A proline at the start of a helix sat in the middle of the site on this target, a MarR family winged helix-turn-helix transcriptional regulator from Micropruina sp. The binder facing it was a 68-residue helical minibinder. All structures and binding effects here were computed, not measured.

Target sequence: MTEQPRNEPRWLSDEQLHDWQSLVTLLMLLPPALDAQLRRDSGLNSFEYHVLARLGDRPDGALGMGELAAYTQGSPSRLSHAVGRLERAGWIERRSGEARCVNAHITPAGRRKLVETAPAHVREVRRLVIDALTPEQLRDLGVAARLVTEKLAPARTADVPTVGGCTEP

Starting binder: MIKLTAEELAEAYENYGPNIEKDEEAYWGFVDYIVEIAEKRGLSEDELDELYKYSYKELKELVKRKKQ

Modelled complex:
Amino acid sequence: MTEQPRNEPRWLSDEQLHDWQSLVTLLMLLPPALDAQLRRDSGLNSFEYHVLARLGDRPDGALGMGELAAYTQGSPSRLSHAVGRLERAGWIERRSGEARCVNAHITPAGRRKLVETAPAHVREVRRLVIDALTPEQLRDLGVAARLVTEKLAPARTADVPTVGGCTEP
Amino acid sequence: MIKLTAEELAEAYENYGPNIEKDEEAYWGFVDYIVEIAEKRGLSEDELDELYKYSYKELKELVKRKKQ
Repeated sequence: MTEQPRNEPRWLSDEQLHDWQSLVTLLMLLPPALDAQLRRDSGLNSFEYHVLARLGDRPDGALGMGELAAYTQGSPSRLSHAVGRLERAGWIERRSGEARCVNAHITPAGRRKLVETAPAHVREVRRLVIDALTPEQLRDLGVAARLVTEKLAPARTADVPTVGGCTEP
Repeated sequence: MIKLTAEELAEAYENYGPNIEKDEEAYWGFVDYIVEIAEKRGLSEDELDELYKYSYKELKELVKRKKQ
């Protein structure tokens, strides 16, 4: 049994390296492909689509800007840019709420845009990912993705400040 | 690497800065103003990507540096 040198990392096995390289390739290829589909078929980029979709999932169609940034994992500047474009299109409105909090609201035109966009997007998601996998493979991928995401996501929810308590319970 | 000038950041601070830590409307107005300047100045996609990497903490630090 050979002793490992001090201060070296636990290097990946050949099998681990192969699987890691496959994941890296997926992460490099999939987001641009989905973004290209959304731009081509709807004129939205992926980030804009997720902003609309997240608001559309809300019963009242609204979220605070800080909460929206947390859900979309976007920086303040990225969210401001996306919301501004969506506002100019008439799909979102920003409104002042209590304590001068700022909320984003999906409009009826924004909901129609989601309904019009979703079928082509779902077909592409199926073509690229869902239909390439067995149900078991998709389930295992989902479980693995959630486990890894849990190590990542908590750190990003703190990027938007608490201003007047608007971004915290 | 962000290309906003000291003058552009100082202007944003003068319009919104005193209240950005107290008032969410001022905060988002400040962020919107910076984004608008970037768009109108014709920043490249790479420069816009750099702007998107700035957190609130980093934007606030940039404003502090320009105030000095």

That proline, target P76, touched Y27, W28 and V31 on the binder's second helix, while a binder loop and the third helix added contacts on either side. Each variant was built from and compared with the reference, meaning the best design up to that point, initially the starting binder.

## Variant 1: D32Y

Predicted affinity for D32Y declined from the reference. Binder D32, in helix 2, had hydrogen-bonded to target S80 and formed a salt bridge with R94. The tyrosine variant could not be placed reliably, but a bulky neutral ring presumably could not stand in for that short carboxylate.

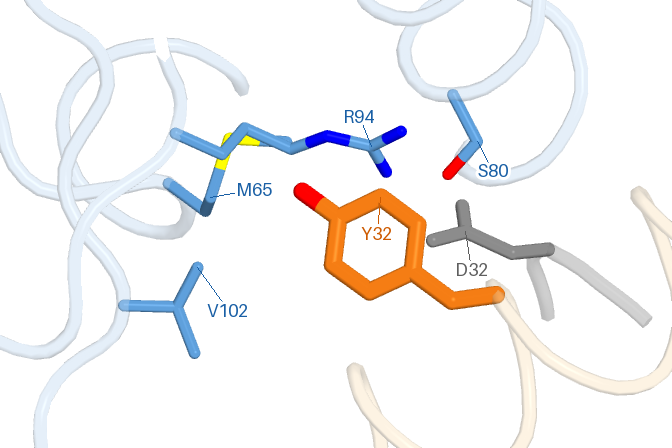
D32Y, with the old side chain in gray, the new one in orange, and target M65, S80, R94 and V102 in blue. Here and below, any dashes link polar atoms that lie close in one sampled model; only those that persist from model to model count as bonds in the text.

## Variant 2: E24Y+Y56W

Next to the reference, E24Y+Y56W was predicted to bind worse. Binder E24 had hydrogen-bonded to the target's V102 backbone and touched C101, V163 and C166, while Y56 in helix 3 had rested against target P161. Both side chains grew, but with no dependable structure, neither could be singled out.

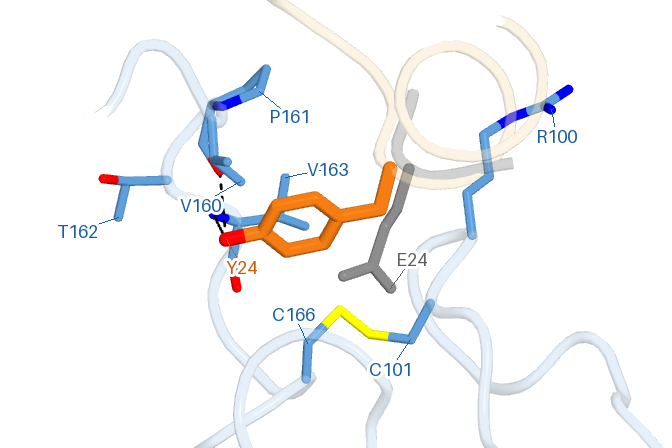
E24Y near target C101, P161, V163 and C166.

## Variant 3: V35H

Binding was modelled for V35H, and the edit hurt it. Binder V35, further along helix 2, had lain against target S77 and H81. The new arrangement was uncertain, though a polar imidazole may have suited that spot less well than an aliphatic group.

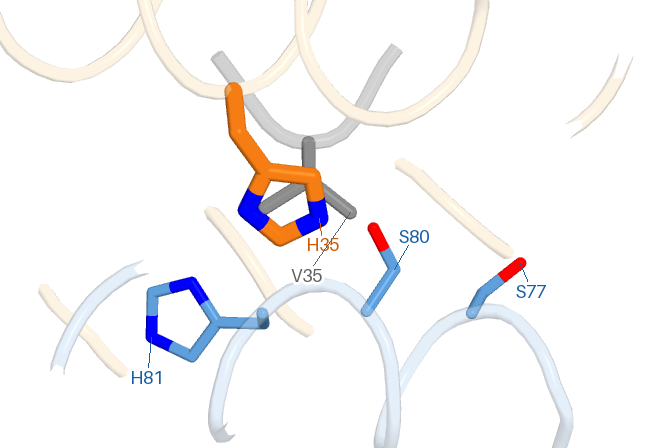
V35H beside target S77, S80 and H81.

## Variant 4: K22N+W28D

For K22N+W28D, computed affinity fell far below the reference. Binder K22, in the loop, had only grazed target V163 and G164, whereas W28 had nestled against target M65, P76 and V102. Losing that hydrophobic contact seemed the likelier cause, although the edits came together and gave no trustworthy complex.

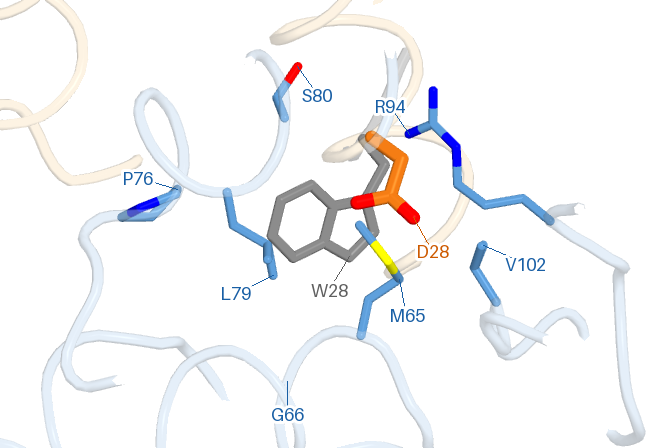
W28D laid onto the earlier design's pose, with target M65, P76 and V102.

## Variant 5: V35I

V35I was predicted to bind about as well as the reference. Isoleucine kept the valine's contacts with target S77 and H81. Elsewhere, binder V31 picked up target S80 and binder E24 lost target V163. The extra carbon seemed tolerated without adding anything, and the edit was not kept.

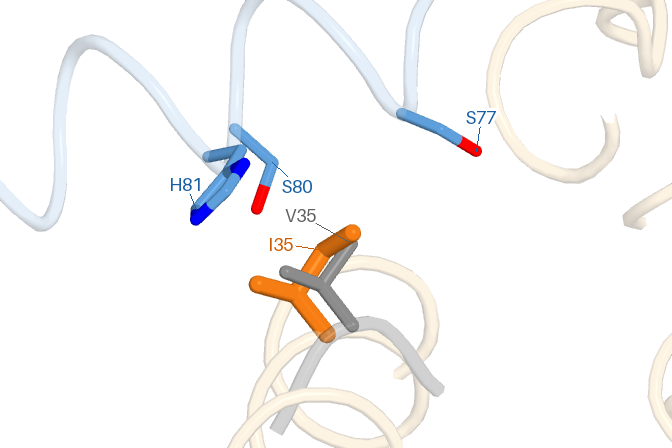
V35I with target S77, S80 and H81.

## Variant 6: W28K

Modelling W28K showed a large loss of binding, and no clear placement on the target. Lysine put a flexible, charged chain where the binder's flat indole had covered target M65, P76 and V102, probably a poor match for those nonpolar groups.

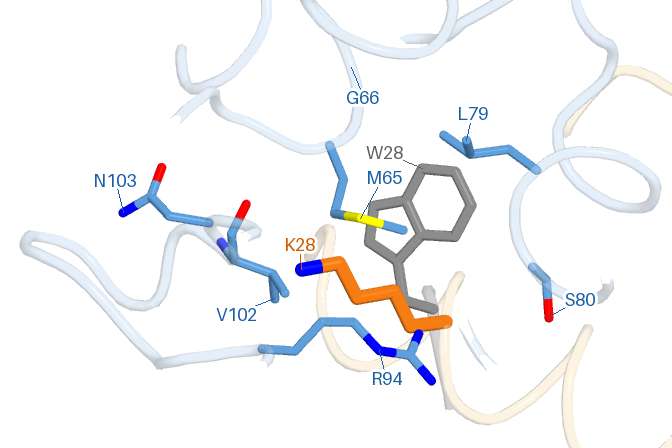
W28K superimposed on the earlier design's pose, near target M65, R94 and V102.

## Variant 7: W28V+V35H

Expected affinity for W28V+V35H dropped steeply from the reference, leaving the bound geometry unresolved. Valine kept binder position 28 hydrophobic but was perhaps too small to span the tryptophan's patch. V35H had already been unfavorable alone, so the deeper drop suggested an added cost from W28V.

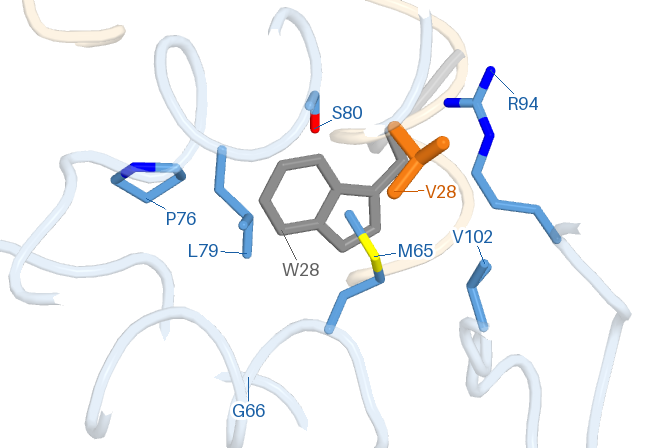
W28V facing target M65, P76, L79 and V102.

## Variant 8: V31E+E39H

Compared with the reference, V31E+E39H bound far worse in the prediction. Binder V31 had touched target P76, and binder E39 had made a hydrogen bond to H81 and a salt bridge to R88. No reliable complex emerged. A charge beside the proline, the loss of the arginine's partner, or both could have been responsible.

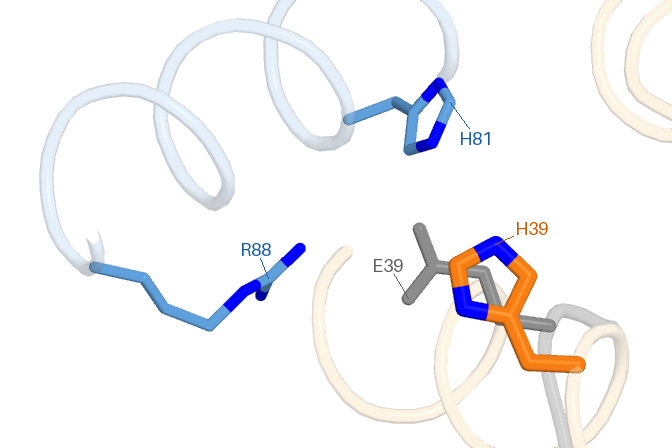
E39H laid onto the earlier design's pose, with target H81 and R88.

## Variant 9: V31I

V31I neither helped nor hurt modelled binding. The isoleucine stayed on target P76 and also reached S77, while binder W28 gained target L79. A slightly larger nonpolar group evidently fitted, but the added contacts brought no clear benefit and the reference kept valine.

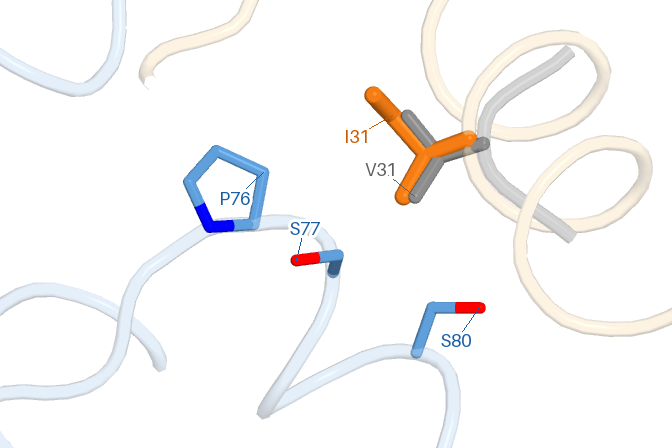
V31I against target P76, S77 and S80.

## Variant 10: W28D

With W28D alone, predicted affinity declined sharply, so the K22N of variant 4 was not needed for a large loss. The structure was uncertain, but aspartate offered little nonpolar surface to target M65, P76 and V102, and burying its charge there would likely have been costly.

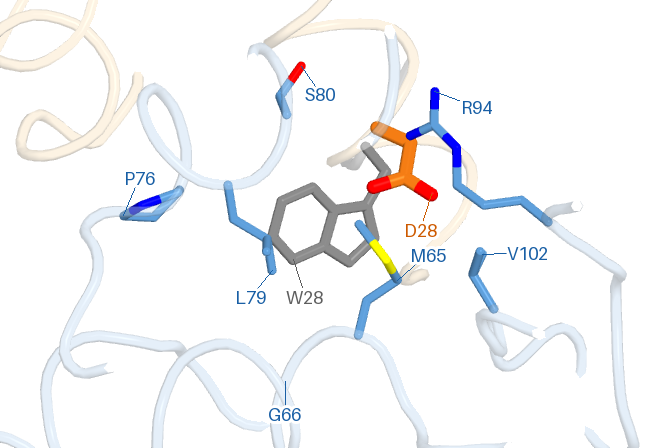
W28D overlaid on the earlier design's pose, among target M65, P76, L79 and V102.

## Variant 11: V35M+S55W

Beside the reference, V35M+S55W was expected to bind about equally well. Binder M35 kept target H81 but left S77, and position 55 in helix 3 made no lasting target contact as either residue. Binder Y27 gained target D159 and V160, while binder E24 exchanged V163 for V160. Neither edit was carried forward.

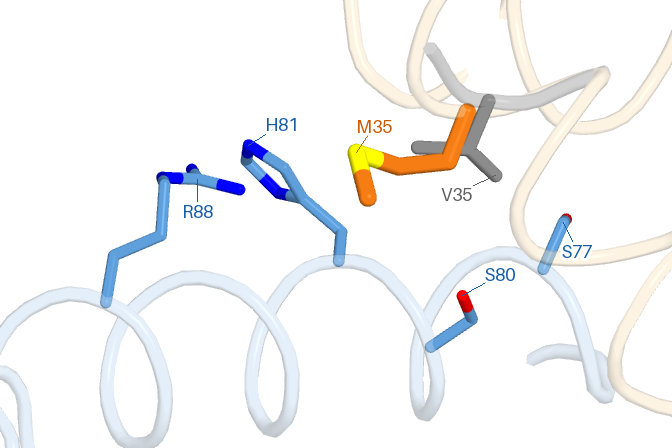
V35M near target S77, S80, H81 and R88.

## Variant 12: E24Q

Binding was computed for E24Q, which left it essentially unchanged. Glutamine retained target C101, C166 and the V102 backbone hydrogen bond, and added a bond to the P161 backbone, but gave up packing against V102 and V163. The negative charge at binder position 24 therefore seemed dispensable. The reference stayed as it was.

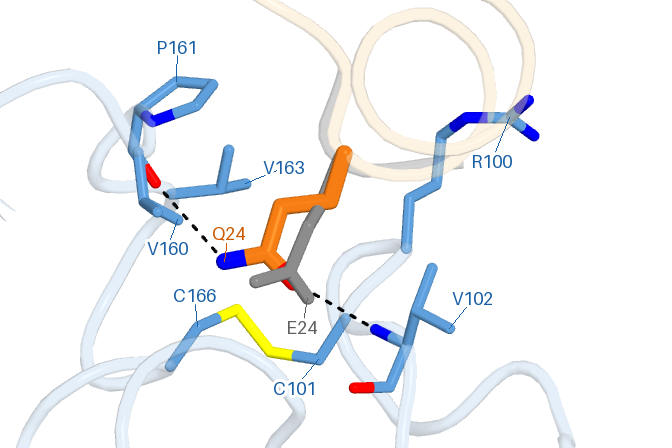
E24Q with target C101, V102, P161 and C166.

## Variant 13: E24D+E25M

Predicted affinity for E24D+E25M improved on the reference. The binder's shorter D24 still bonded to the target's V102 backbone and touched C101 and C166, though it no longer packed against V102 or V163. Binder M25 lost the glutamate's hydrogen bond to target S96 and salt bridge to R100, but still lay along R100 and V102.

Elsewhere, binder L51 gained target S77, binder Y56 gained P76 and V163, and binder Y27 lost P161. Methionine may have suited the valine and the arginine's aliphatic stem, but neither edit was tested alone. Both went into the new reference.

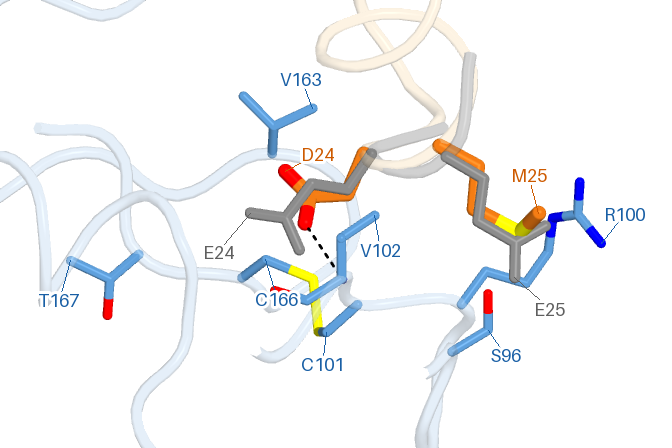
E24D+E25M beside target S96, R100, C101, V102 and C166.

## Variant 14: D32L

Next to this new reference, D32L was predicted to bind far worse, and its position on the target was unclear. Leucine could reproduce neither the hydrogen bond to target S80 nor the salt bridge to R94. Together with D32Y, this suggested that binder position 32 depended on those polar partnerships.

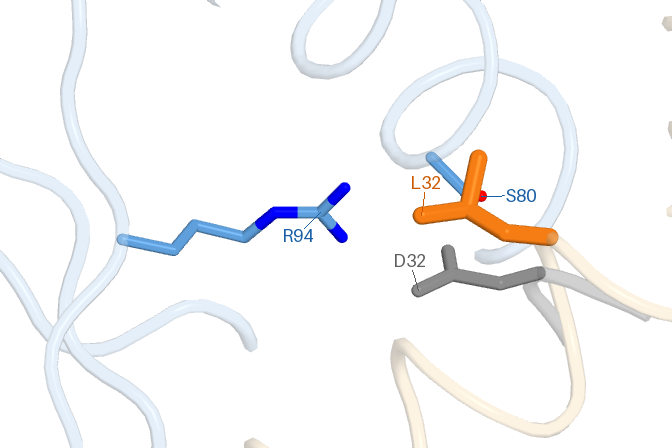
D32L laid onto the earlier design's pose, with target S80 and R94.

## Variant 15: W28D

W28D, now evaluated on top of E24D+E25M, badly hurt computed binding and again yielded no credible complex. The changes a helical turn away apparently could not compensate for taking the indole off target M65, P76 and V102.

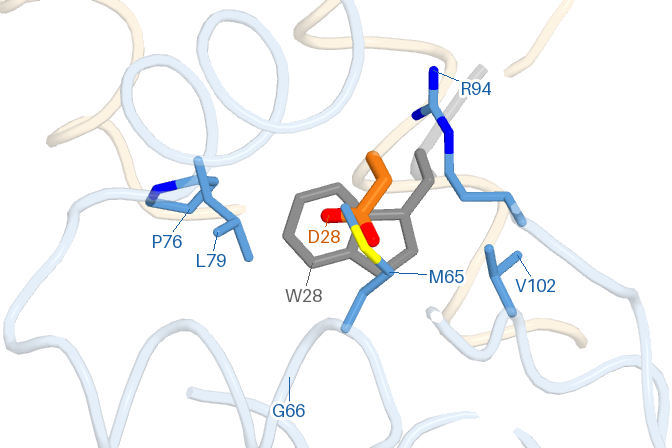
W28D superimposed on the earlier design's pose, near target M65, P76 and V102.

## Variant 16: Y27F

For Y27F, modelled affinity rose far above the reference. The edit removed only a hydroxyl, and the binder's ring stayed against target P76, while binder Y56 lost target V163. Those contacts did not explain the gain, although phenylalanine might have been easier to bury without a hydroxyl to satisfy. Y27F joined E24D+E25M in the reference.

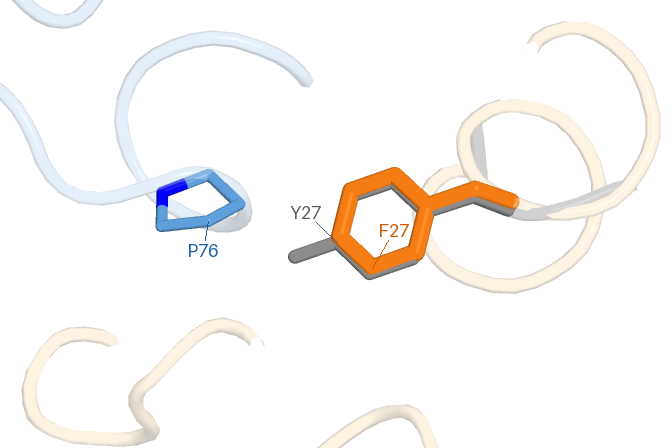
Y27F against target P76.

## Variant 17: D23A+Y52L

Relative to the reference, D23A+Y52L was expected to bind much worse. Binder D23 in the loop had formed a salt bridge with target R100, whereas alanine merely brushed V163, and binder M25 lost R100 too. Binder Y52 had contacted target S77 and R78 and hydrogen-bonded to H81 and, through a backbone interaction, S75. Leucine kept only S77.

Binder E45, D46 and D49 gained contacts with target R78, including a salt bridge from D46, but apparently did not make up the difference. Either edit could have driven the loss.

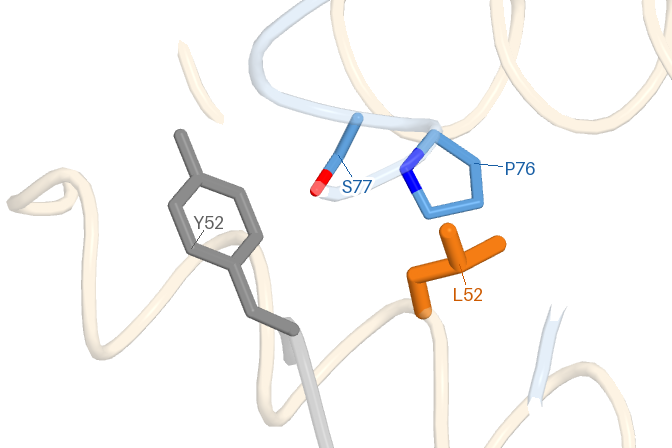
Y52L with target P76 and S77, the old binder laid onto the new pose.

## Variant 18: S55G

Binding was modelled for S55G, and the edit helped. Neither serine nor glycine at this helix 3 position touched the target consistently, and binder V35 lost target S77, so the contacts offered no explanation. An indirect effect on how the helix settled was possible. S55G was carried into the reference.

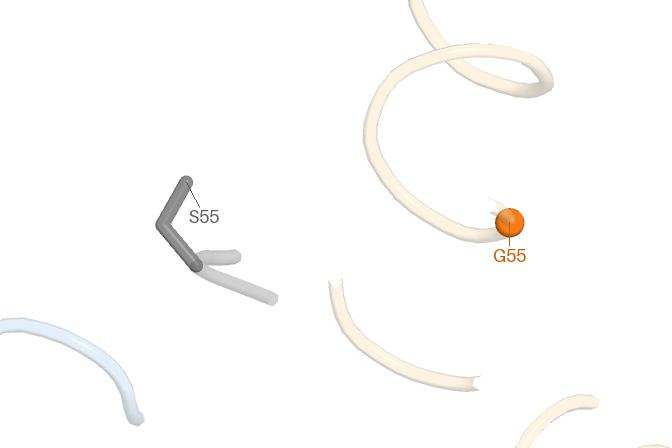
S55G, with the old binder laid onto the new pose and no target residue near enough to draw.

## Variant 19: W28H

Computed affinity for W28H fell far short of the reference, with no well-defined binding mode. Histidine kept an aromatic ring at binder position 28, but a smaller and more polar one, which probably could not cover target M65, P76 and V102 as tryptophan had.

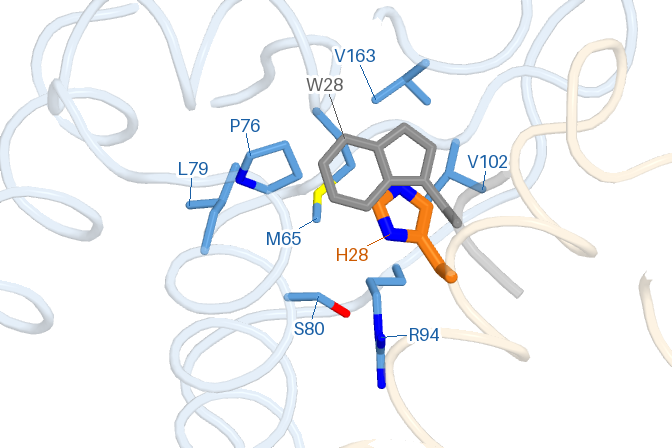
W28H facing target M65, P76, L79 and V102.

## The final design

The best design overall was variant 18, carrying E24D+E25M+Y27F+S55G. It was predicted to bind far better than the starting binder, and its interface was modelled with confidence.

Final binder: MIKLTAEELAEAYENYGPNIEKDDMAFWGFVDYIVEIAEKRGLSEDELDELYKYGYKELKELVKRKKQ

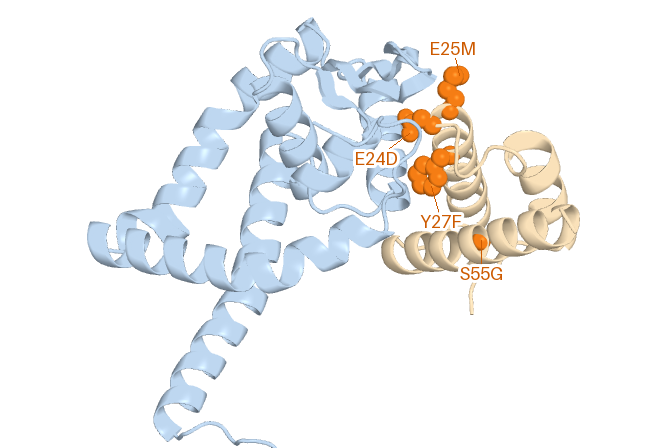
The whole final complex, with the target in pale blue, the binder in pale orange and the side chains that differ from the start as orange spheres.

## What the predictions favored

The predictions favored a nonpolar center on binder helix 2, gathered around target P76. Tryptophan at 28 was the clearest preference, since every variant replacing it fared far worse. Phenylalanine beat tyrosine at 27, and valine or isoleucine served at 31 and 35.

Around that center, they favored binder acids facing target arginines. D32 with R94 and S80 had the most direct support, while D23 with R100 and E39 with R88 were only edited in pairs. At 24, every tolerated side chain hydrogen-bonded to the target's V102 backbone, and aspartate did best in combination with methionine at 25.

On helix 3, the favored design had glycine at 55 and kept Y52, which ended up against target P76 and S77. Binder L48 lay on target S77 and H81, binder E45 paired with R85, and binder D46 and D49 with R78, though these positions were never edited.

The things to avoid, by these predictions, were a smaller or charged residue at 28, a hydrophobic replacement for D32, histidine at 35, and the combinations E24Y+Y56W, V31E+E39H and D23A+Y52L.